# Antibody Fv variants against a Moritella OmpR/PhoB-type domain

The target was an OmpR/PhoB-type domain-containing protein from Moritella.

Target sequence: MQLGNDTLERKSLLEEFVVEIDGKIISSKTKVVLDAETGLMLTIISRPQRNIINVLYNNAGIIFSKKDIKEIGWPGRVVSNSSVVVAISEIRSVIGNNRIITISGEGYLFNSLL

Starting Fv, with VH and VL each numbered sequentially: VH: QVQLQESGPGLVKPSETLSLTCTVSGFSLSLGAVHWVRQAPGKGLEWLGEIGSNGKTEYNTPFTSRLTISVDTSKNQFSLKLSSVTAADTAVYYCAREQDLYLDHWGQGTLVTVSS VL: EIVLTQSPDFQSVTPKEKVTITCRASQSVFKNLHWYQQKPDQSPKLLIKHASTLQSGIPSRFSGSGSGTDFTLTINSLEAEDAATYYCQQDDGDYSTFGQGTKLEIK

The predicted pose of the binder on its target:
Amino acid sequence: MQLGNDTLERKSLLEEFVVEIDGKIISSKTKVVLDAETGLMLTIISRPQRNIINVLYNNAGIIFSKKDIKEIGWPGRVVSNSSVVVAISEIRSVIGNNRIITISGEGYLFNSLL
Amino acid sequence: QVQLQESGPGLVKPSETLSLTCTVSGFSLSLGAVHWVRQAPGKGLEWLGEIGSNGKTEYNTPFTSRLTISVDTSKNQFSLKLSSVTAADTAVYYCAREQDLYLDHWGQGTLVTVSS
Amino acid sequence: EIVLTQSPDFQSVTPKEKVTITCRASQSVFKNLHWYQQKPDQSPKLLIKHASTLQSGIPSRFSGSGSGTDFTLTINSLEAEDAATYYCQQDDGDYSTFGQGTKLEIK
């Protein structure tokens, strides 16, 4: 079970990760998202996007507020709530709409139950 | 009103360290991220790096071995140090404030000439 | 790492004409693309943020469009004061880069 303090501790692990979500490989070492079966480039993502994916994936079912997402993606920077909404939309275009769930008034979570 | 002002020596000798200060005024507050950008005479803008309010820095790859960006929050000052300069480092140096990933306020710039 | 390539490098233009400047990114930058105007001996000034949002105080003859890799800055009815160099910039929270610039001069 993943919770707030665990989220911050696991955030320190963002420097090195590889995750596979629905046949897509996302790695801390590159902006390139690869097809796990063919090895072909599918798309690219930014460092904030892949860090957000990694933290949400490793804390499936935990709700992350927009404030939490800002700290995961853009630590020490000032970004708007609108920029968070856009980043989540961009993440959904990479990993699927059904993988990032909006919990109205609360935030976002990764859905592992597909 | 947010204002940024670059200051420092206009002339630096080759192989020495270029040292600049960016003084920020206006809002009390969260200083946000500050970027350093330079422009060689007659050339385009070149991003050097940034520092966030948490002290974390990001540097443009060619400068990672020579560039240090820092902040003194008690003085609302950001600093840039570029070591081992050559004539290629002659440029106007700007500091700029980031909001929501864009640079909404820029200093007036300061020319630094690297010459023997 | 992300290269922004502007086109054209230079354009001589007539007042009241519509001017279009393009910026192409080597990788998708989504909508994290911003436009700046720089007049001789001045600091850059923000014109357009997030591809299409006009900065406060900028005349409505300026507009921006695009997403992903292909972006456009448009000046619908050029004025003499628009003679300047224009830069695109990307920053999605990782690295920032600028395009090489597009210089507009008045004929």

Nothing was measured in the lab, so every structure and outcome below is a computed prediction.

## 1. VH D100N

VH D100, in CDR-H3, hydrogen-bonded to target S80 and S83, paired backbones with V78 and lay against V79 and S80. The predictions suggested that D100N may render the binder far less potent at binding than the parent sequence, at this point the starting Fv. No reliable complex emerged. Asparagine is nearly the same shape as aspartate, so the serines probably needed the charged carboxylate as an acceptor.

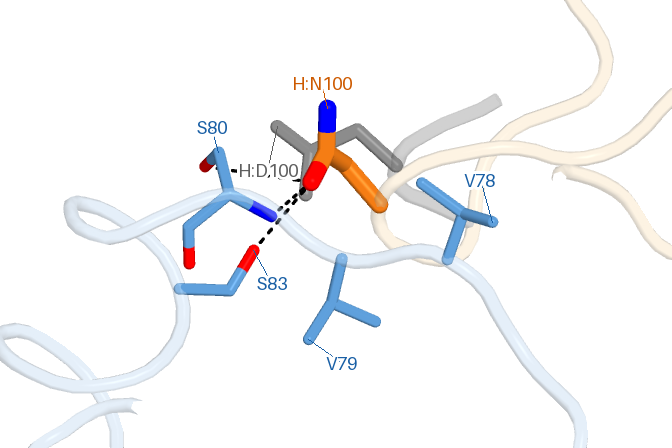
VH D100N by target V78, V79, S80 and S83, with the old side chain gray, the new one orange and target residues blue. Only one of the repeated predictions is pictured each time, with dashes for its possible hydrogen bonds; the text goes by what most predictions agree on, which may be fewer bonds.

## 2. VL Q27M/F30Y

In CDR-L1, VL Q27 grazed target K31 and I44, while VL F30 rested on Q49 and E90. The pair seemed to leave predicted affinity about where it was, and was not kept. Methionine settled on target I44, tyrosine met V86 and E90, and hydrogen bonds appeared elsewhere. The added contacts brought no evident benefit.

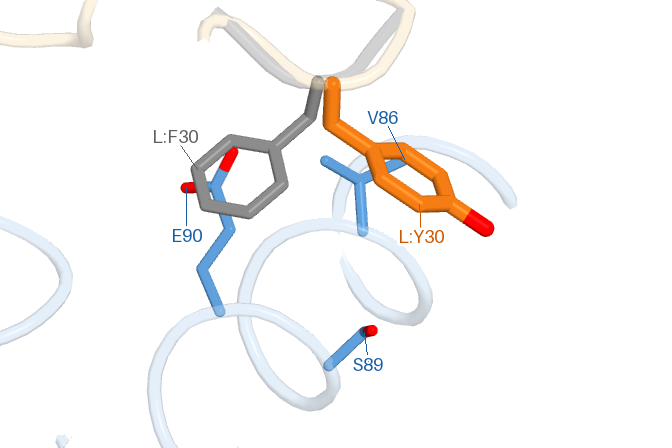
VL F30Y by target V86, S89 and E90, with the old binder superposed on the new pose.

## 3. VH E50Y/E58P/D100Y and VL D94A

VH E50 formed a salt bridge with target R77, VH E58 with R47, and VL D94 with K31 and R47, while VH D100 held the V78 to S83 stretch. As modelled, these swaps rendered the binder far less potent at binding, and they were dropped. The Fv could not be placed with confidence. Removing so much negative charge opposite a basic surface was a plausible cause, though no single swap could be blamed.

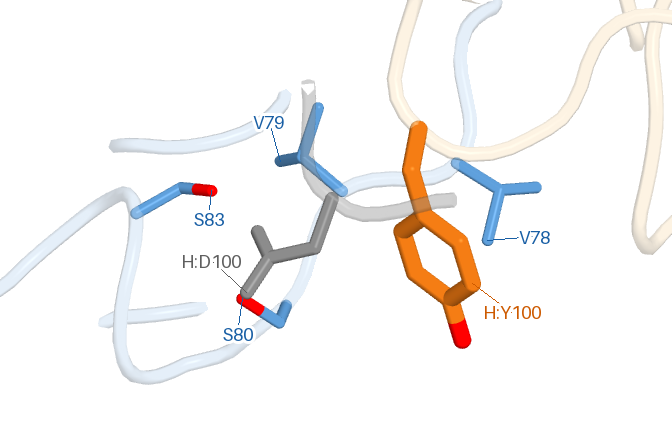
VH D100Y by target V78, V79, S80 and S83.

## 4. VH D100M

Methionine replaced the aspartate that bonded to target S80 and S83. Modelling indicated that this may make the binder much less potent at binding than the parent sequence, which was retained. No dependable pose was found. A nonpolar side chain presumably could not satisfy the serine hydroxyls or the target backbone.

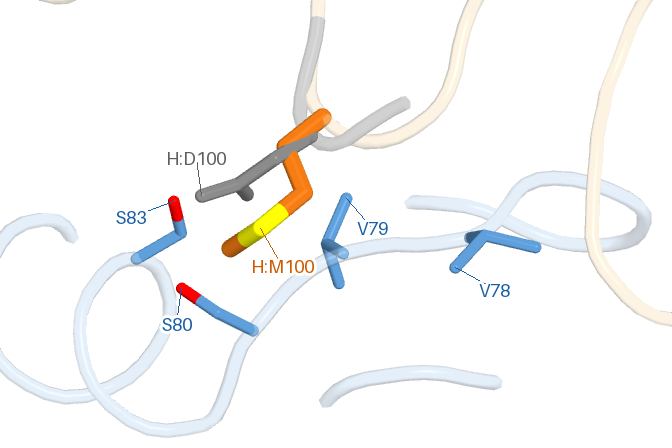
VH D100M superposed on the parent pose, by target V78, V79, S80 and S83.

## 5. VH S53T/N54D and VL D92K/D94N

VH S53 and N54, in CDR-H2, contacted target G76. In CDR-L3, VL D92 skimmed S46 and P48, and VL D94 paired with K31 and R47. The set appeared to leave computed affinity roughly unchanged and was not adopted. The pose shifted: VL K92 met target S46, and VL N94 bonded to the R47 backbone. VH T53 only brushed G76, and VL D91 lost its salt bridge to R77. Gains and losses may have cancelled.

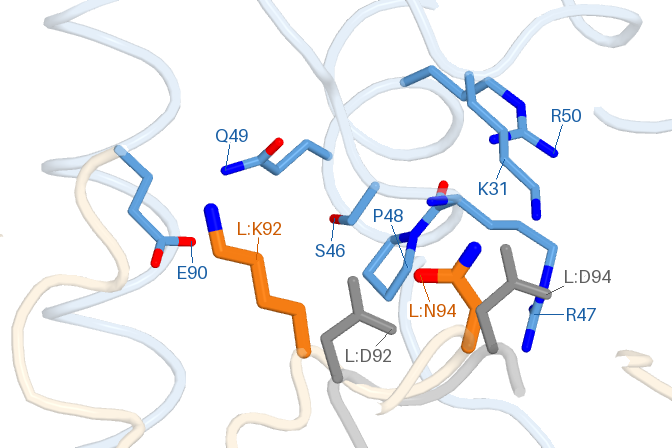
VL D92K/D94N by target K31, S46, R47, P48, Q49, R50 and E90.

## 6. VL G93K

VL G93, in CDR-L3, hydrogen-bonded through its backbone to target R77. Lysine rendered the binder far less potent at binding in the prediction, so glycine stayed. With no trustworthy complex to inspect, a reasonable guess was that a long, positive side chain fitted poorly beside the target's arginine.

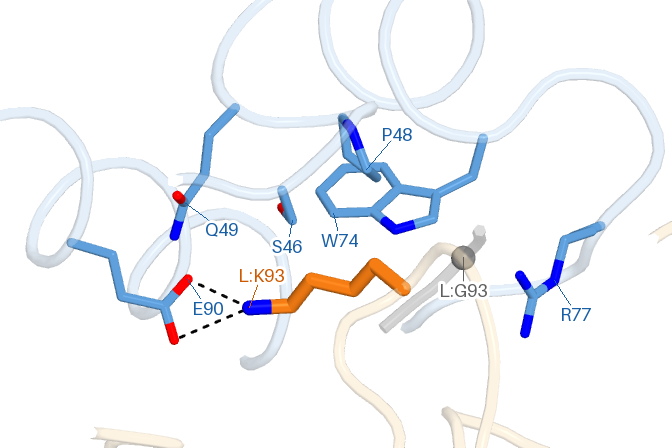
VL G93K by target S46, P48, Q49, W74, R77 and E90.

## 7. VH D100T

This variant put threonine where VH D100 engaged target S80 and S83. The computed outcome was that D100T may render the binder far less potent at binding than the parent sequence, and it was discarded. Its placement was uncertain. A neutral hydroxyl on a branched side chain apparently could not stand in for the carboxylate.

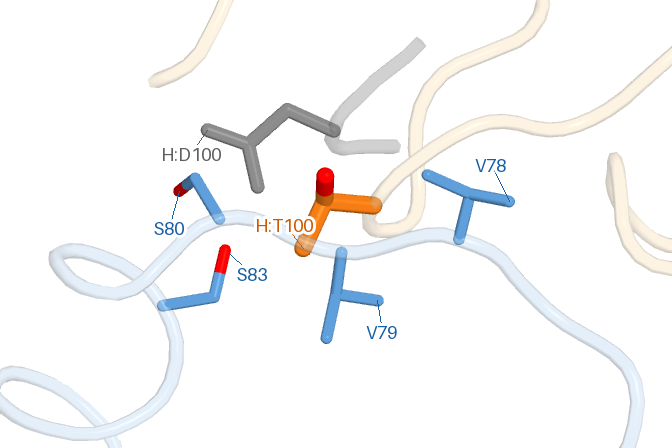
VH D100T by target V78, V79, S80 and S83.

## 8. VH D100R

Arginine reversed the charge of VH D100, the partner of target S80 and S83. It seemed to leave predicted affinity far lower, and the parent sequence stood. No convincing pose resulted. Arginine is long and donates hydrogen bonds, whereas this site probably called for a compact, negative acceptor.

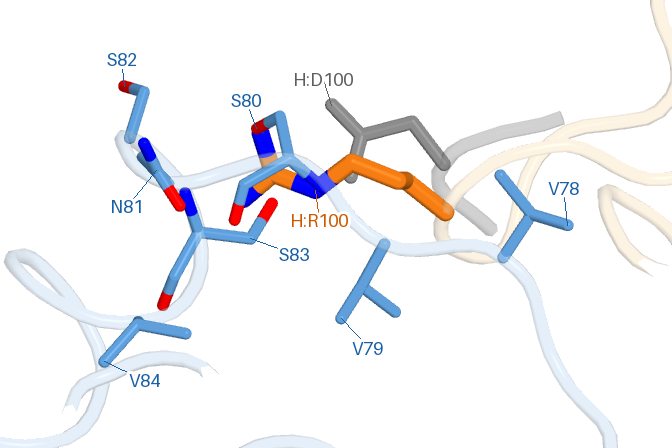
VH D100R superposed on the parent pose, by target V78 through V84.

## 9. VH S53Y and VL F30I

VH S53 shared a backbone hydrogen bond with target G76, and VL F30 leaned on Q49 and E90. In the model, the swaps rendered the binder neither clearly more nor less potent at binding, and neither was kept. VH Y53 preserved the backbone bond, lay against target G76 and R77, and bonded to E71. VL I30 touched only E90. A gain at one site may have offset a loss at the other, or both may have been tolerant.

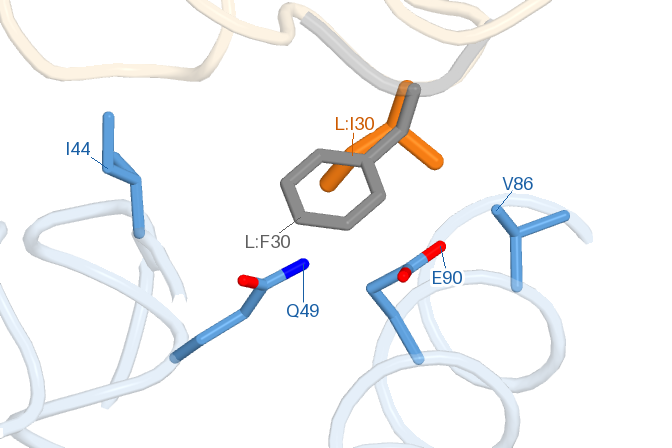
VL F30I by target I44, Q49, V86 and E90.

## 10. VH E58N/D100N and VL G93R/D94G

VH E58 and VL D94 both paired with target R47, the latter also with K31. VH D100 bonded to S80 and S83, and VL G93 to R77. Predictions suggested that the combination may leave the binder far less potent at binding than the parent sequence. It gave no credible complex and was set aside. VH D100N had been enough for such a drop alone, so the effects of the others could not be read.

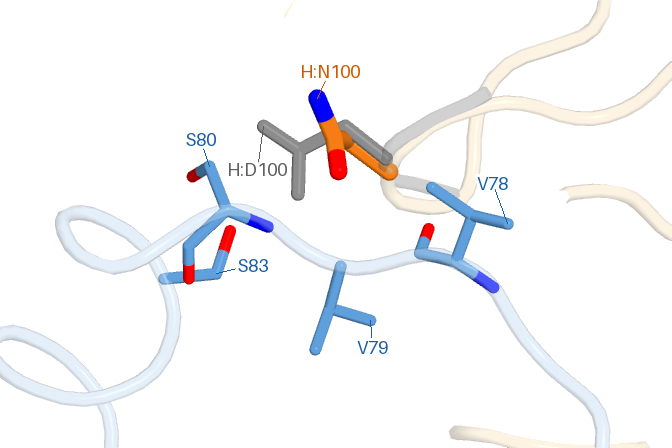
VH D100N, with the variant superposed on the parent pose, by target V78, V79, S80 and S83.

## 11. VH S53T

VH S53 met target G76 through a backbone hydrogen bond. On its own, S53T appeared to leave predicted affinity higher, and this variant became the parent sequence. Threonine kept that bond, added another to the G76 backbone and nestled against the glycine, while VH E98 gained packing against target R77. The extra methyl group probably helped fill the space beside a residue with no side chain.

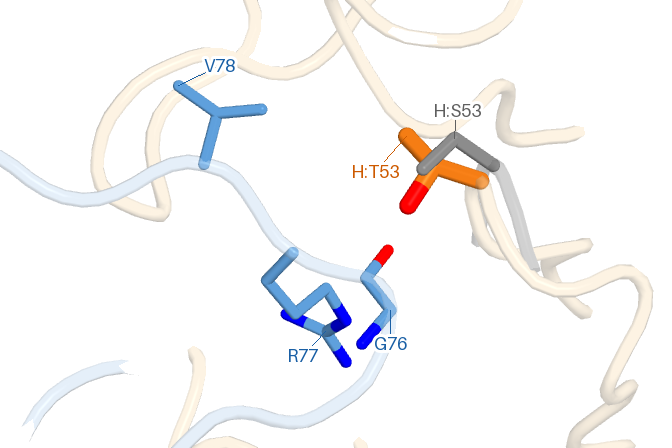
VH S53T by target G76, R77 and V78.

## 12. VL D91Y

VL D91, in CDR-L3, was one of the acids salt-bridged to target R77. Tyrosine rendered the modelled binder less potent at binding and was not carried forward. It still hydrogen-bonded to R77, but the charge pairing was gone, as was the packing of VH E98 against that arginine. New contacts from VL Q27 and D92 apparently did not compensate.

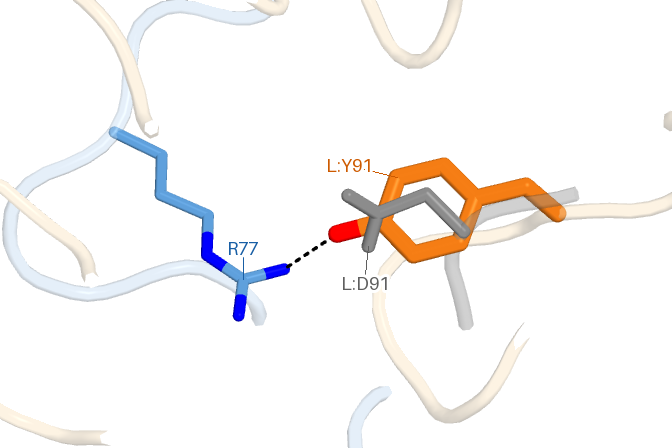
VL D91Y by target R77.

## 13. VH T53N and VL D94Y

VH T53 held target G76, and VL D94 lay against R47 in a salt bridge. Together the swaps seemed to leave computed affinity higher, and both entered the parent sequence. VL Y94 covered target R47 and P48 and hydrogen-bonded to N51 and the G73 backbone, while VL D92 took up a salt bridge with R47. VH N53 lost threonine's extra bond. The tyrosine's wider reach was the likelier source of the gain, but no variant isolated it.

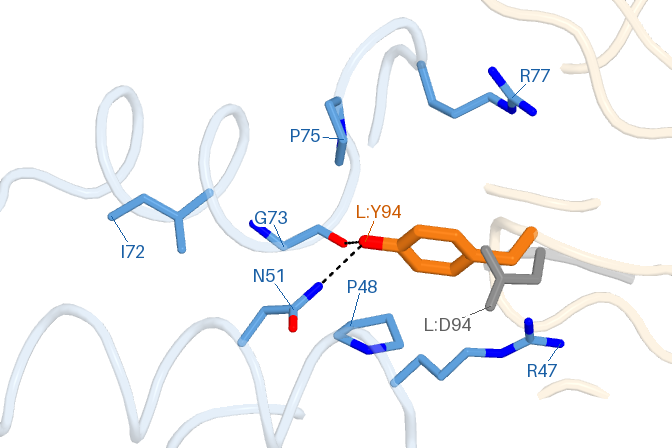
VL D94Y by target R47, P48, N51, I72, G73, P75 and R77.

## 14. VL Y94W

VL Y94 contacted target R47, P48, N51 and G73. Modelling suggested that Y94W may render the binder less potent at binding than the parent sequence, so tyrosine remained. Tryptophan added packing against target P75 but lost the hydrogen bond to N51, and VL Q27 let go of K31. The larger ring may not have repaid those polar contacts.

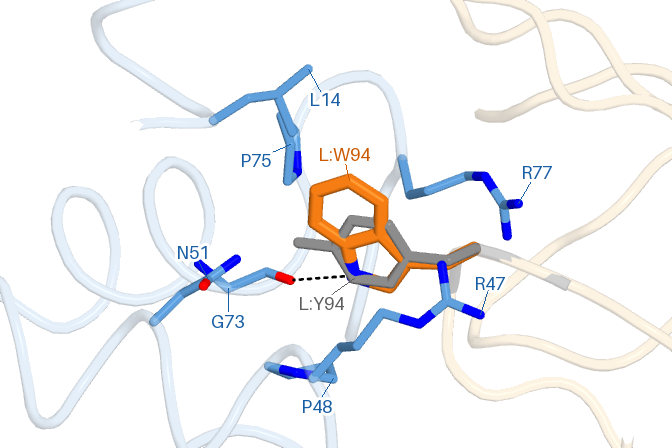
VL Y94W by target L14, R47, P48, N51, G73, P75 and R77.

## 15. VH G52N

VH G52, in CDR-H2, made only glancing contact with target G76 and R77. Asparagine appeared to leave predicted affinity lower and was dropped. It bonded to the target P75 backbone and pressed on G76, but VH E50 lost its packing against R77, as did VH N54 against G76. A side chain here probably displaced its neighbours.

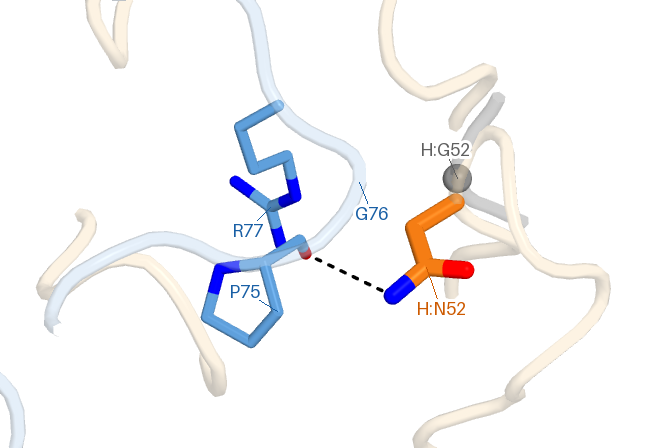
VH G52N by target P75, G76 and R77.

## 16. VH A33Y

VH A33, in CDR-H1, sat against target R77. By prediction, tyrosine rendered the binder far less potent at binding, and alanine was retained. The complex could not be modelled reliably. An aromatic ring most likely crowded the space that the arginine occupied.

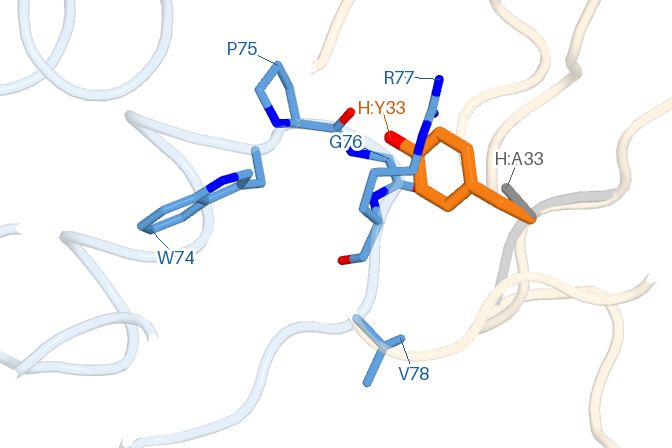
VH A33Y superposed on the parent pose, by target W74, P75, G76, R77 and V78.

## 17. VH A33T

Threonine replaced the same alanine beside target R77. The prediction was that A33T may leave the binder about as potent at binding as the parent sequence, which stayed unchanged. VH T33 only grazed target G76 and R77. The position seemed to accept a modest increase in size without profiting from it.

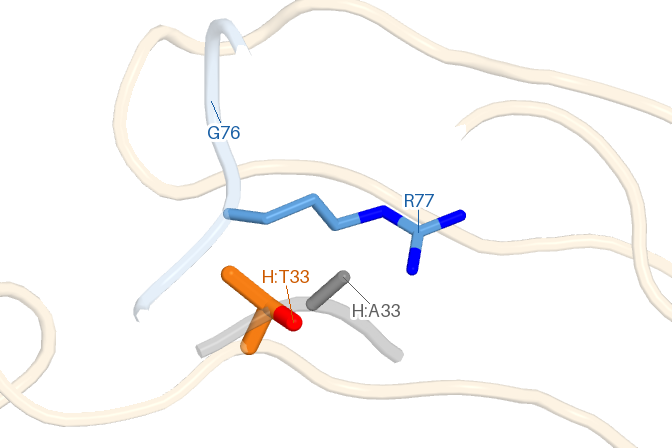
VH A33T by target G76 and R77.

## 18. VH L31D/N53T/E98D and VL G93P

VH L31 brushed target V78, VH N53 contacted G76, VH E98 formed a salt bridge with R77, and the VL G93 backbone bonded to that arginine. As computed, the swaps rendered the binder more potent at binding, and all were kept.

VH T53 regained the extra bond to target G76, and VH D98 packed against R77 while keeping the salt bridge. VH D31 and VL P93 hardly touched the target, and the proline lacked glycine's bond to R77. VL Y94 left target R47 and bonded to the P75 backbone, and VL D92 paired with K31. A closer fit around G76 and R77 or a stiffer CDR-L3 may have helped, but the contributions could not be separated.

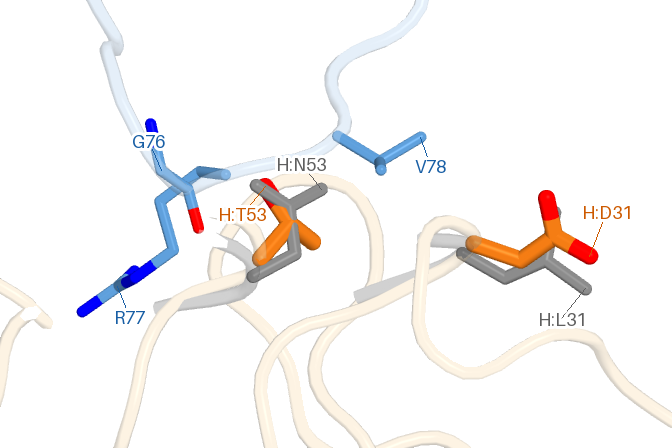
VH L31D/N53T by target G76, R77 and V78.

## The best design and what the predictions favored

Variant 18 was the best overall and ranked far above the start in predicted binding, with a confidently modelled interface. It carried VH L31D/S53T/E98D and VL G93P/D94Y.

Final sequence: VH: QVQLQESGPGLVKPSETLSLTCTVSGFSLSDGAVHWVRQAPGKGLEWLGEIGTNGKTEYNTPFTSRLTISVDTSKNQFSLKLSSVTAADTAVYYCARDQDLYLDHWGQGTLVTVSS VL: EIVLTQSPDFQSVTPKEKVTITCRASQSVFKNLHWYQQKPDQSPKLLIKHASTLQSGIPSRFSGSGSGTDFTLTINSLEAEDAATYYCQQDDPYYSTFGQGTKLEIK

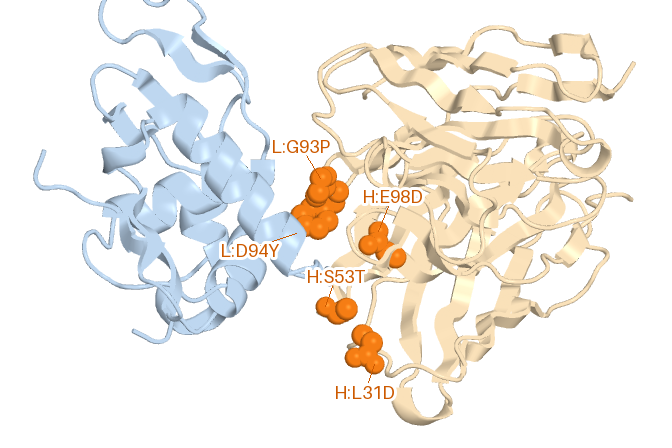
The whole final complex, with the target pale blue, the binder pale orange and side chains that differ from the start as orange spheres.

The predictions favored a binder built around the target loop from P75 to S80. Target R77 was met by acids at VH 50, VH 98 and VL 91, with either glutamate or aspartate serving at VH 98. Target S80 and S83 called for aspartate at VH 100, where every replacement tried fared far worse. Threonine at VH 53 suited target G76, and tyrosine at VL 94 was preferred to tryptophan. VL Q27, F30 and D92 added contacts with target K31 and I44 to S46, but seemed more tolerant of change.

The changes to avoid, on these predictions, were removing the carboxylate at VH 100 or VL 91, placing a long basic residue at VL 93, and crowding target G76 and R77. That region favored glycine at VH 52 and a small side chain at VH 33.